Side-chain replacements in a nanobody against a DUF952 protein

The target is a DUF952 domain-containing protein from Palleronia marisminoris: MRIYKVFRAAEWAELERAGETAGSLDDQRDGFIHFSTKDQLGGTLAKHFQGEHGLILAAVETEGLHDRDLKWEAAANGKDYPHLYRPLSLDDVVWHHEIPREGVDTMGLGDE

The starting binder is a nanobody: EVQLQASGGGLVQPGGSLRLSCAASGITVSDYYMSWYRQAPGKQREVVATIRIGGTPAYQDSVEGRFTISRDMAKNTVYLQMNSLKPEDTAVYFCNALDIRRGLVNYWGQGTQVTVSS

Predicted complex (target, then binder):
Amino acid sequence: MRIYKVFRAAEWAELERAGETAGSLDDQRDGFIHFSTKDQLGGTLAKHFQGEHGLILAAVETEGLHDRDLKWEAAANGKDYPHLYRPLSLDDVVWHHEIPREGVDTMGLGDE
Amino acid sequence: EVQLQASGGGLVQPGGSLRLSCAASGITVSDYYMSWYRQAPGKQREVVATIRIGGTPAYQDSVEGRFTISRDMAKNTVYLQMNSLKPEDTAVYFCNALDIRRGLVNYWGQGTQVTVSS
């Protein structure tokens, strides 16, 4: 199953330089890295990244993650979101692309 | 043994400035996420600013544009420059080192009091 992380450009550049990341400041506060499924991306972008451009979408396969590190936990809306309880390695990332100005819906996600 | 010694707190008037220092020993500051947290009375401890291993800073929204985190590799020291201070910045400030290579292990320093009052 494929899950996604939205990065600001400087955060992505940090991951490339360091090889690993503890995520955003919110992820560091919470003690795990927040991911989204394809169907959750629209909500994530609207809630946390409204009006931002130059964002990087990174794809990760859950089959490449150990079951002890990945937990599906309910958010305030009652839906389960994928949470990673370890640093994300650059080696975990299957691909990354800048999100087009036309939006994430134009990226052809969901056939993977 | 990891030690983080925070200093530079004090009493200032609103609009004033302070610079906090965190002298580290037992670690090299560039190998860790170095952060400043704060805790006001009756509140939970919150992250204020982080400087990541690759040097990328991040700030809590309420302090962005007013606070600057930096590190001095030669002195193995992390700084928080706090400008345009407000009464709501009043808290005990703590230095933190996060080891992301050992599974998100935190080390904490002693706090330094910052009081912003007219």

Numbering is sequential along each chain, without an antibody scheme. The target's site combines helical residues, including Glu11, Glu14, Arg17 and Gln28, with loop residues 20–23, Arg86 and Pro87. The binder's CDR2 faces Glu14, its CDR1 reaches Thr21, Ala22 and Gln28, and its CDR3 covers Glu20, Arg86 and Pro87.

All structures and outcomes here are computed predictions, not assay results. Each mutant is compared with the reference, the best design so far, which initially is the starting nanobody. Replacements are always in the binder.

1. Leu98Tyr with Ile100Ser, both in CDR3, is predicted to be very harmful. In the reference, Leu98 grazes the target's Ala22 and Gln28, while Ile100 rests on Glu20 and Thr21. The mutant has no reliable pose. Tyrosine may crowd its position, or serine may offer too little nonpolar surface.

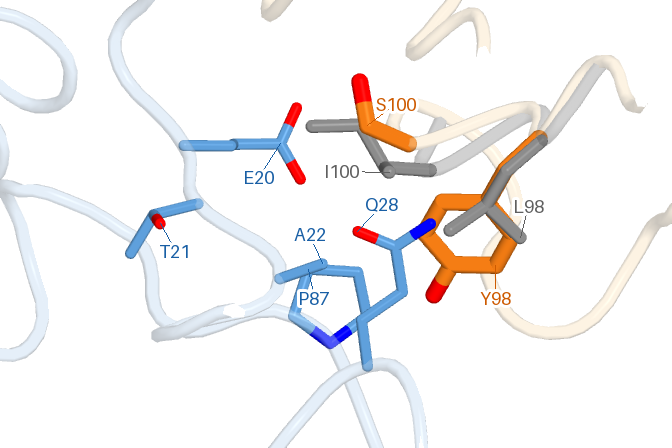
Leu98Tyr and Ile100Ser are overlaid on the reference pose near Glu20, Thr21 and Gln28, with old side chains gray, new ones orange and target residues blue. In every panel, a dashed line is a polar contact in that particular model; the description keeps to bonds found in a majority of the models.

2. Pairing Thr50Tyr in CDR2 with Arg101His in CDR3 is also predicted to be very harmful. Thr50 packs against and hydrogen-bonds to the target's Gln28, and Arg101 forms a salt bridge with Glu20. No dependable pose emerges, perhaps because tyrosine is too bulky or the mostly neutral histidine cannot keep the bridge.

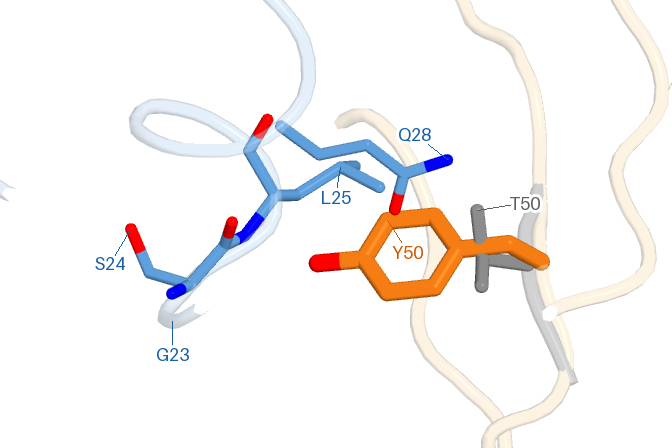
Thr50Tyr is overlaid on the reference pose beside the target's Leu25 and Gln28.

3. Thr56Val in CDR2 and Leu104Met in CDR3 are together predicted to do great harm. Thr56 hydrogen-bonds to the target's Glu14 and Arg17, while Leu104 lies against Arg86 and Pro87. Valine resembles threonine in shape but lacks its hydroxyl, which may help explain why the mutant cannot be placed with confidence.

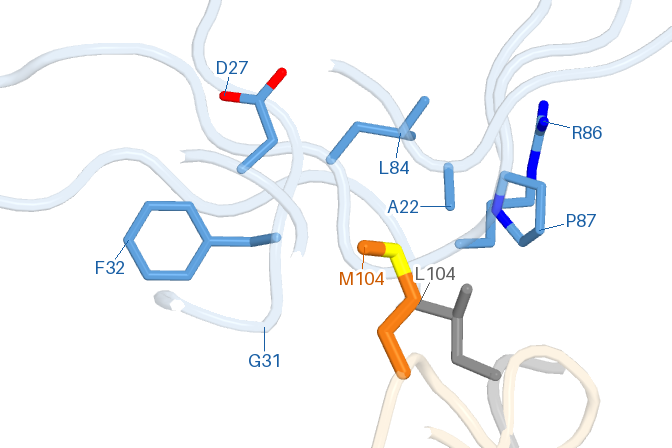
Leu104Met is shown near the target's Ala22, Arg86 and Pro87.

4. The prediction for Tyr33Val in CDR1 with Leu104His is very harmful. Tyr33 hydrogen-bonds to the target's Thr21 and Ala22 backbone, and packs against Ala22 and Gln28. Valine has neither its reach nor its hydroxyl, and histidine brings polarity to the contact with Pro87. Either could account for the uncertain pose.

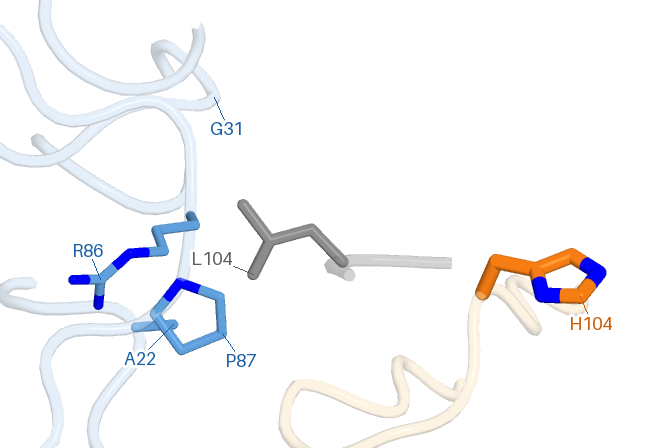
Leu104His is overlaid on the reference pose by the target's Arg86 and Pro87.

5. Met34Leu in CDR1 with Arg52Tyr in CDR2 is predicted to be helpful. Tyr52 gives up arginine's salt bridge to the target's Glu11, but keeps the packing on Glu14 and the hydrogen bond to the Gly23 backbone, and adds a bond to Gln28. Elsewhere, the binder's Ser35 loses its bond to Gln28 and framework Tyr37 meets Arg29. Position 34 has no lasting target contact before or after, so tyrosine is the likelier contributor, though it is not tested alone. Both replacements enter the reference.

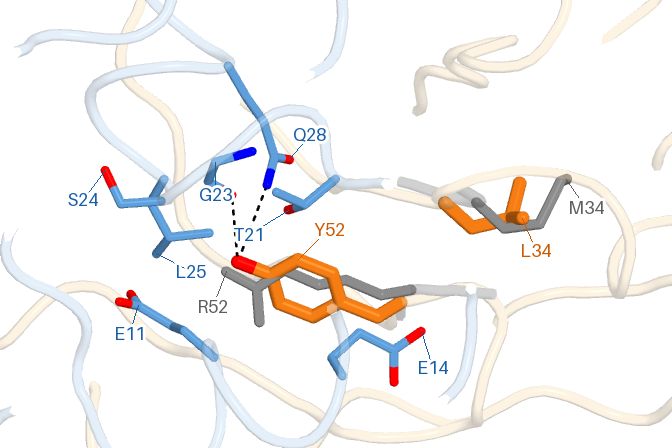
Arg52Tyr and Met34Leu are shown with the target's Glu11, Glu14, Gly23 and Gln28.

6. Ile100Phe plus Leu104Met is predicted to be very harmful. Phe100 keeps isoleucine's contact with the target's Glu20 and reaches Pro87. Met104 stays on Arg86 and Pro87 but loses Ala22, which leucine now touches, and the binder's Tyr37 leaves Arg29. These modest shifts do not explain so large a setback.

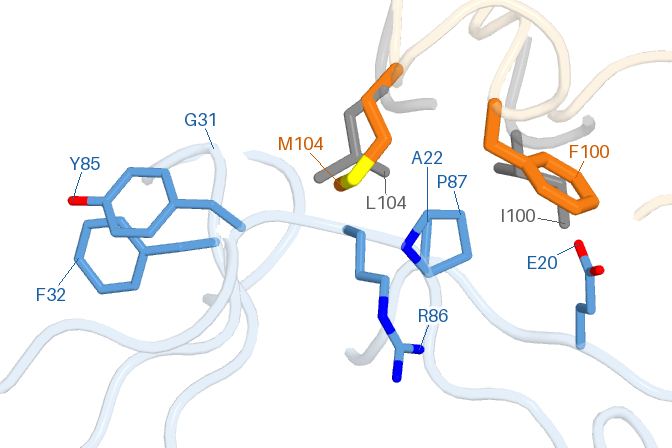
Ile100Phe and Leu104Met are shown among the target's Glu20, Ala22, Arg86 and Pro87.

7. Within CDR1, Tyr33Met and Ser35Leu are jointly predicted to be very harmful. Methionine cannot reproduce tyrosine's hydrogen bonds to the target's Thr21 and Ala22, and leucine may be too large where serine only brushes Gln28. The model finds no convincing pose.

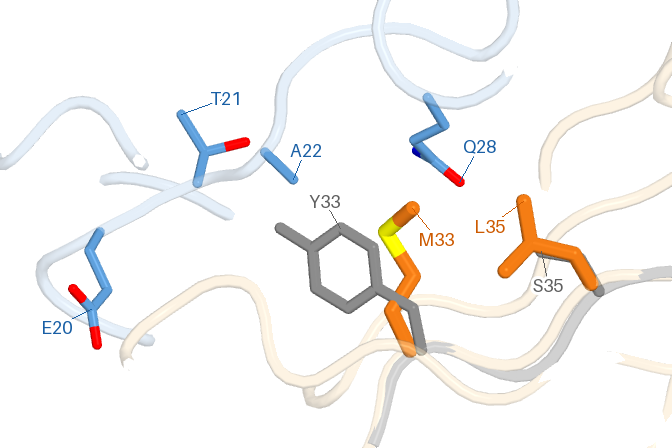
Tyr33Met and Ser35Leu are overlaid on the reference pose near the target's Thr21, Ala22 and Gln28.

8. Arg101Thr with Gly103Tyr, both in CDR3, is predicted to be very harmful. Arg101 now only skims the target's Glu20, as does threonine. Tyr103 packs against Arg86, whereas glycine scarcely reaches Pro87. However, the binder's Thr50 loses its packing on Gln28, Thr56 its hydrogen bond to Glu14, and Tyr37 its contact with Arg29. The altered loop may shift the whole binder.

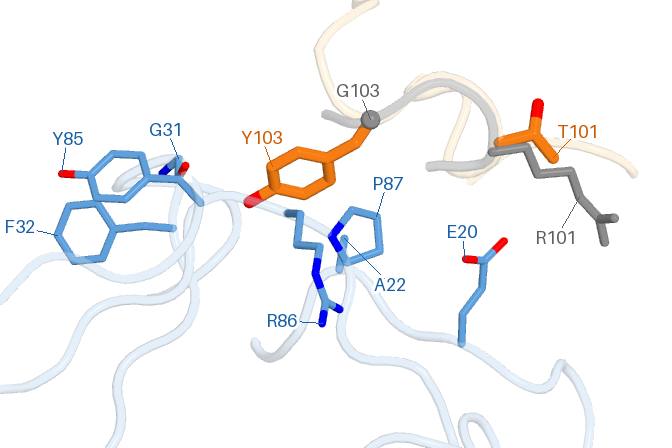
Arg101Thr and Gly103Tyr are shown with the target's Glu20, Arg86 and Pro87.

9. Combining Gly54Tyr in CDR2 with Asn106His in CDR3 is predicted to be helpful. Tyr54 keeps glycine's backbone hydrogen bond to the target's Glu14 and lays its ring across Glu14, Arg17 and Ala18, a helical surface rich in aliphatic carbon. His106 bonds to the Gln28 backbone, where asparagine had no persistent contact. The binder's Tyr52 also gains packing on Glu11, and the Ile53 backbone a bond to Glu14. Either replacement could contribute, and both are carried forward.

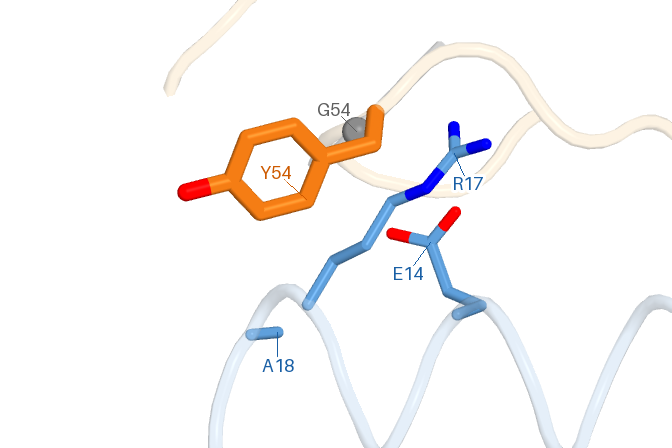
Gly54Tyr is shown against the target's Glu14, Arg17 and Ala18.

10. Tyr54Glu with Ile100Arg is predicted to be very harmful. Glutamate removes the ring and puts negative charge beside the target's Glu14, while arginine displaces a compact side chain that packs on Glu20 and Ala22. Although each new charge has an opposite one nearby, no trustworthy pose results.

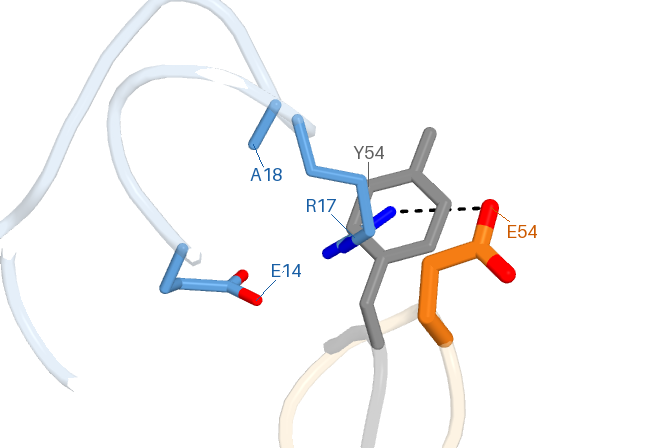
Tyr54Glu is shown beside the target's Glu14, Arg17 and Ala18.

11. Ser35Ala with Leu104Ile is predicted to be harmless, performing about as well as the reference. Alanine gives up only a faint contact with the target's Gln28. Isoleucine keeps Arg86 and Pro87 and trades Ala22 for Gly31, suggesting that a similar branched side chain fits here. The reference stays unchanged.

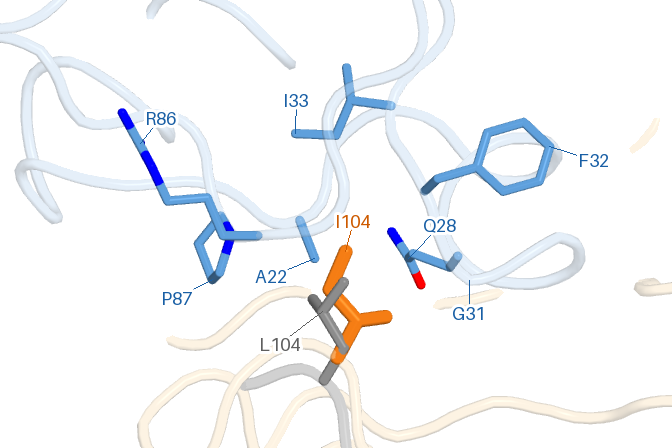
Leu104Ile is shown among the target's Ala22, Gly31, Arg86 and Pro87.

12. In CDR3, Leu98Glu and Leu104Ser together are predicted to do severe harm. Leu98 now packs against the target's Gln28, and Leu104 against Ala22, Arg86 and Pro87. The mutant's pose is unresolved, plausibly because a charged and a small polar side chain are poor substitutes for this nonpolar cover.

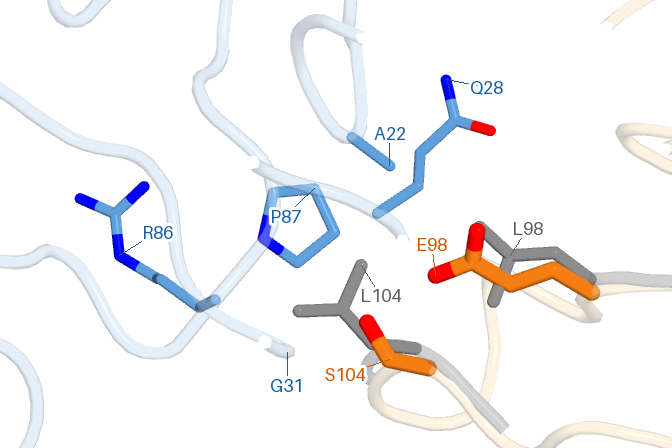
Leu98Glu and Leu104Ser are overlaid on the reference pose near the target's Gln28, Arg86 and Pro87.

13. Tyr33Trp with Tyr54Phe is predicted to be very harmful. Trp33 packs broadly over the target's residues 21–23 and Gln28 but makes neither of tyrosine's hydrogen bonds. Phe54 holds Arg17 and Ala18 but loses Glu14, and the binder's Tyr52 loses its bond to Gly23. Aromatic character alone seems insufficient at one or both positions.

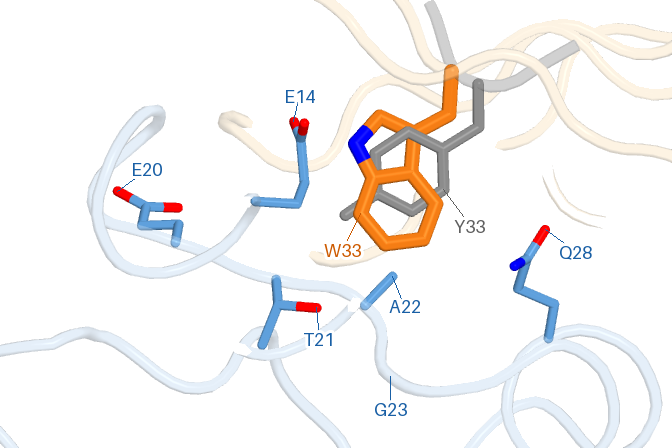
Tyr33Trp is shown with the target's Thr21, Ala22, Gly23 and Gln28.

14. The mutant carrying Tyr33Leu and Tyr54Arg is predicted to be very harmful. Leucine's side chain cannot hydrogen-bond to the target's Thr21 or Ala22. Arginine might pair with Glu14, but it lacks the ring and may be repelled by Arg17. The binder cannot be positioned reliably.

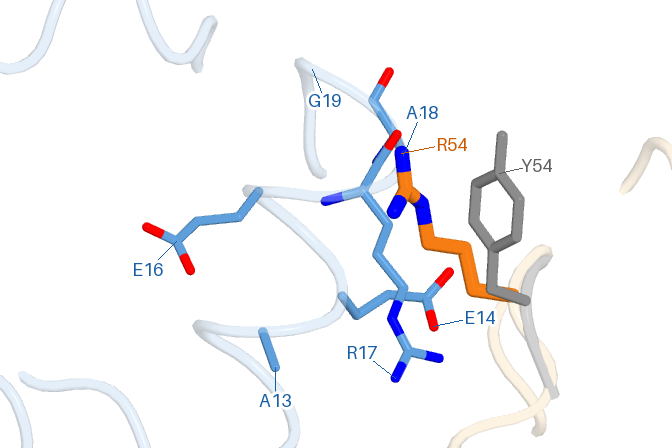
Tyr54Arg is overlaid on the reference pose by the target's Glu14, Arg17 and Ala18.

15. Making Tyr52Lys and Tyr54Arg together in CDR2 is predicted to be very harmful. The target's Glu11 and Glu14 might seem to invite positive charges, yet no credible pose appears. Flexible chains probably cannot match the rings' packing on this helix, and Tyr52's bonds to Gly23 and Gln28 are also at stake.

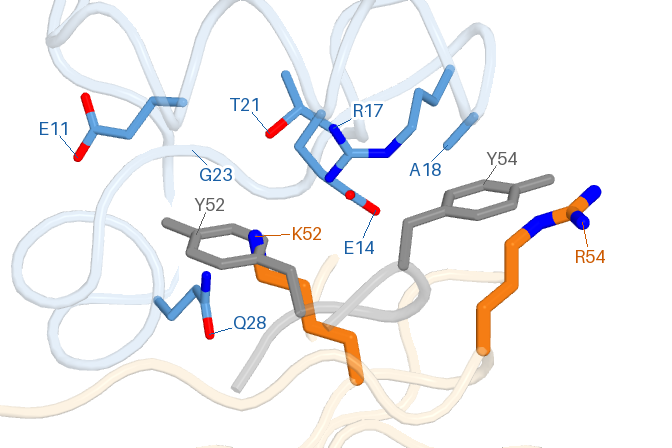
Tyr52Lys and Tyr54Arg are shown with the target's Glu11, Glu14, Arg17 and Gln28.

16. Ile53Lys in CDR2 with Tyr54Gly is predicted to be harmful. Lys53 loses isoleucine's backbone bond to the target's Glu14 and only grazes Glu14 and Glu20. Gly54 retains its backbone bond but leaves the helix uncovered, and the binder's Tyr33 loses its bond to Thr21. Lost packing is one plausible cause.

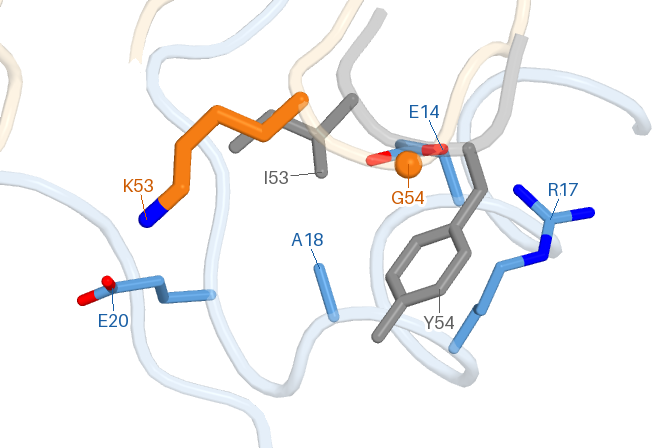
Ile53Lys and Tyr54Gly are shown near the target's Glu14, Arg17, Ala18 and Glu20.

17. Tyr33Met with Leu104Ile is predicted to be very harmful. Met33 still packs on the target's Ala22 and Gln28, but the hydrogen bonds to Thr21 and Ala22 vanish, as does binder Tyr52's bond to Gln28. Ile104 keeps Arg86 and Pro87. Because it is tolerated in mutant 11, suspicion falls mainly on methionine.

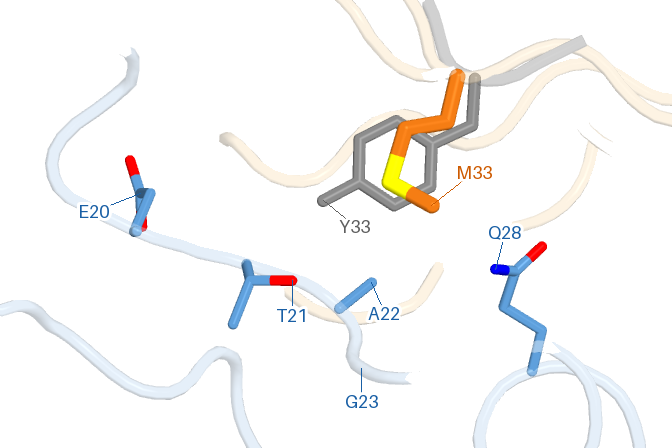
Tyr33Met is shown beside the target's Thr21, Ala22 and Gln28.

18. Tyr54Gly with His106Asp is predicted to be very harmful. Glycine again gives up the packing on the target's Glu14, Arg17 and Ala18, and aspartate loses the bond to the Gln28 backbone, whose carbonyl would need a donor. The neighboring gains of mutant 9 largely disappear too. The two effects cannot be separated.

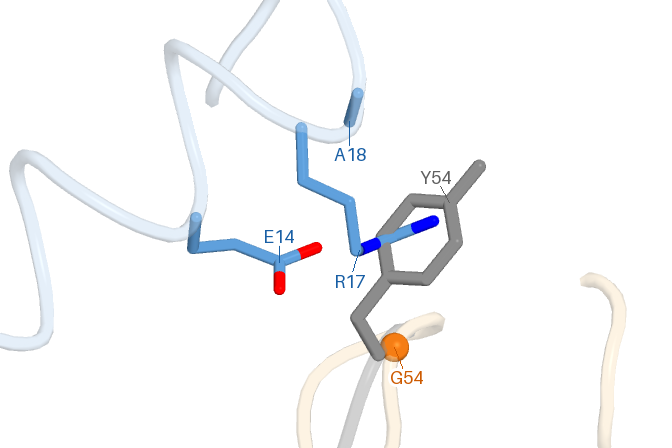
Tyr54Gly is shown with the target's Glu14, Arg17 and Ala18.

19. For Tyr33Leu with Ile100Leu, the prediction is very harmful. Leu33 retains only its packing on the target's Gln28. Leu100 adds Thr21 and Pro87 to isoleucine's contacts, while the binder's Leu98 leaves Gln28. The wider packing apparently does not make up for what is lost.

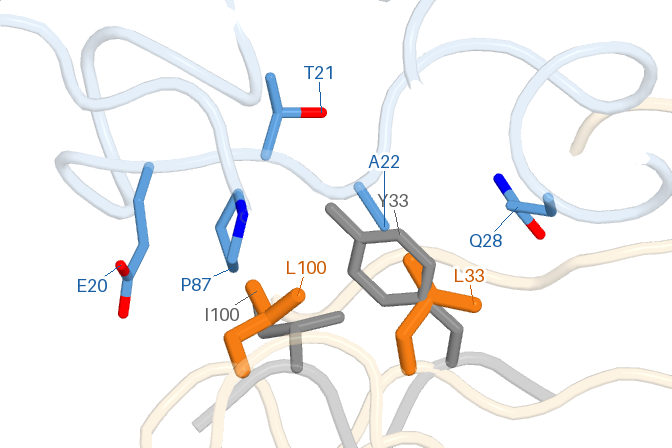
Tyr33Leu and Ile100Leu are shown among the target's Glu20, Thr21, Ala22 and Gln28.

The best design is mutant 9, carrying Met34Leu, Arg52Tyr, Gly54Tyr and Asn106His. It is predicted to be far better than the start, and its interface is modelled with confidence.

Its sequence is: EVQLQASGGGLVQPGGSLRLSCAASGITVSDYYLSWYRQAPGKQREVVATIYIYGTPAYQDSVEGRFTISRDMAKNTVYLQMNSLKPEDTAVYFCNALDIRRGLVHYWGQGTQVTVSS

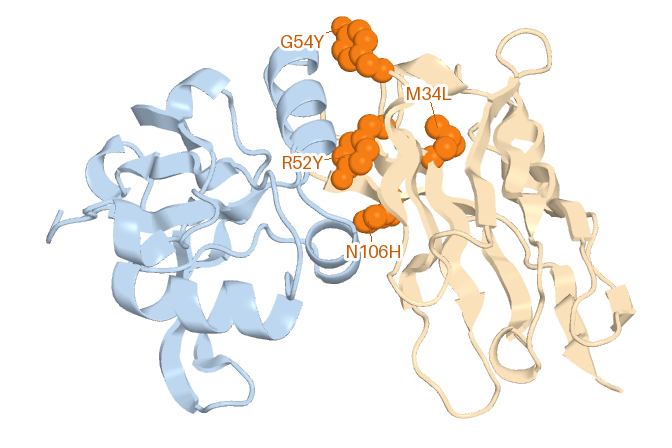
The final complex has the target in pale blue and the binder in pale orange, with side chains that differ from the start as orange spheres.

For this target, the predictions favor binder side chains that combine close packing with hydrogen bonding. Tyr33 serves the target's Thr21–Ala22 loop, and every mutant replacing it fares much worse. Tyr52 spans Glu11, Glu14, Gly23 and Gln28, while Tyr54 covers the helix at Glu14, Arg17 and Ala18. Small hydroxyl-bearing Thr50 and Thr56 bond to Gln28 and Glu14, and His106 reaches the Gln28 backbone. In CDR3, branched nonpolar side chains are favored: Leu98, Ile100, and leucine or isoleucine at 104 against Arg86 and Pro87.

The predictions disfavor exchanging the rings at 52 and 54 for charges, stripping position 54 back to glycine, and making the CDR3 packing residues polar. Since every mutant changes two positions, these preferences remain inferences about the individual side chains.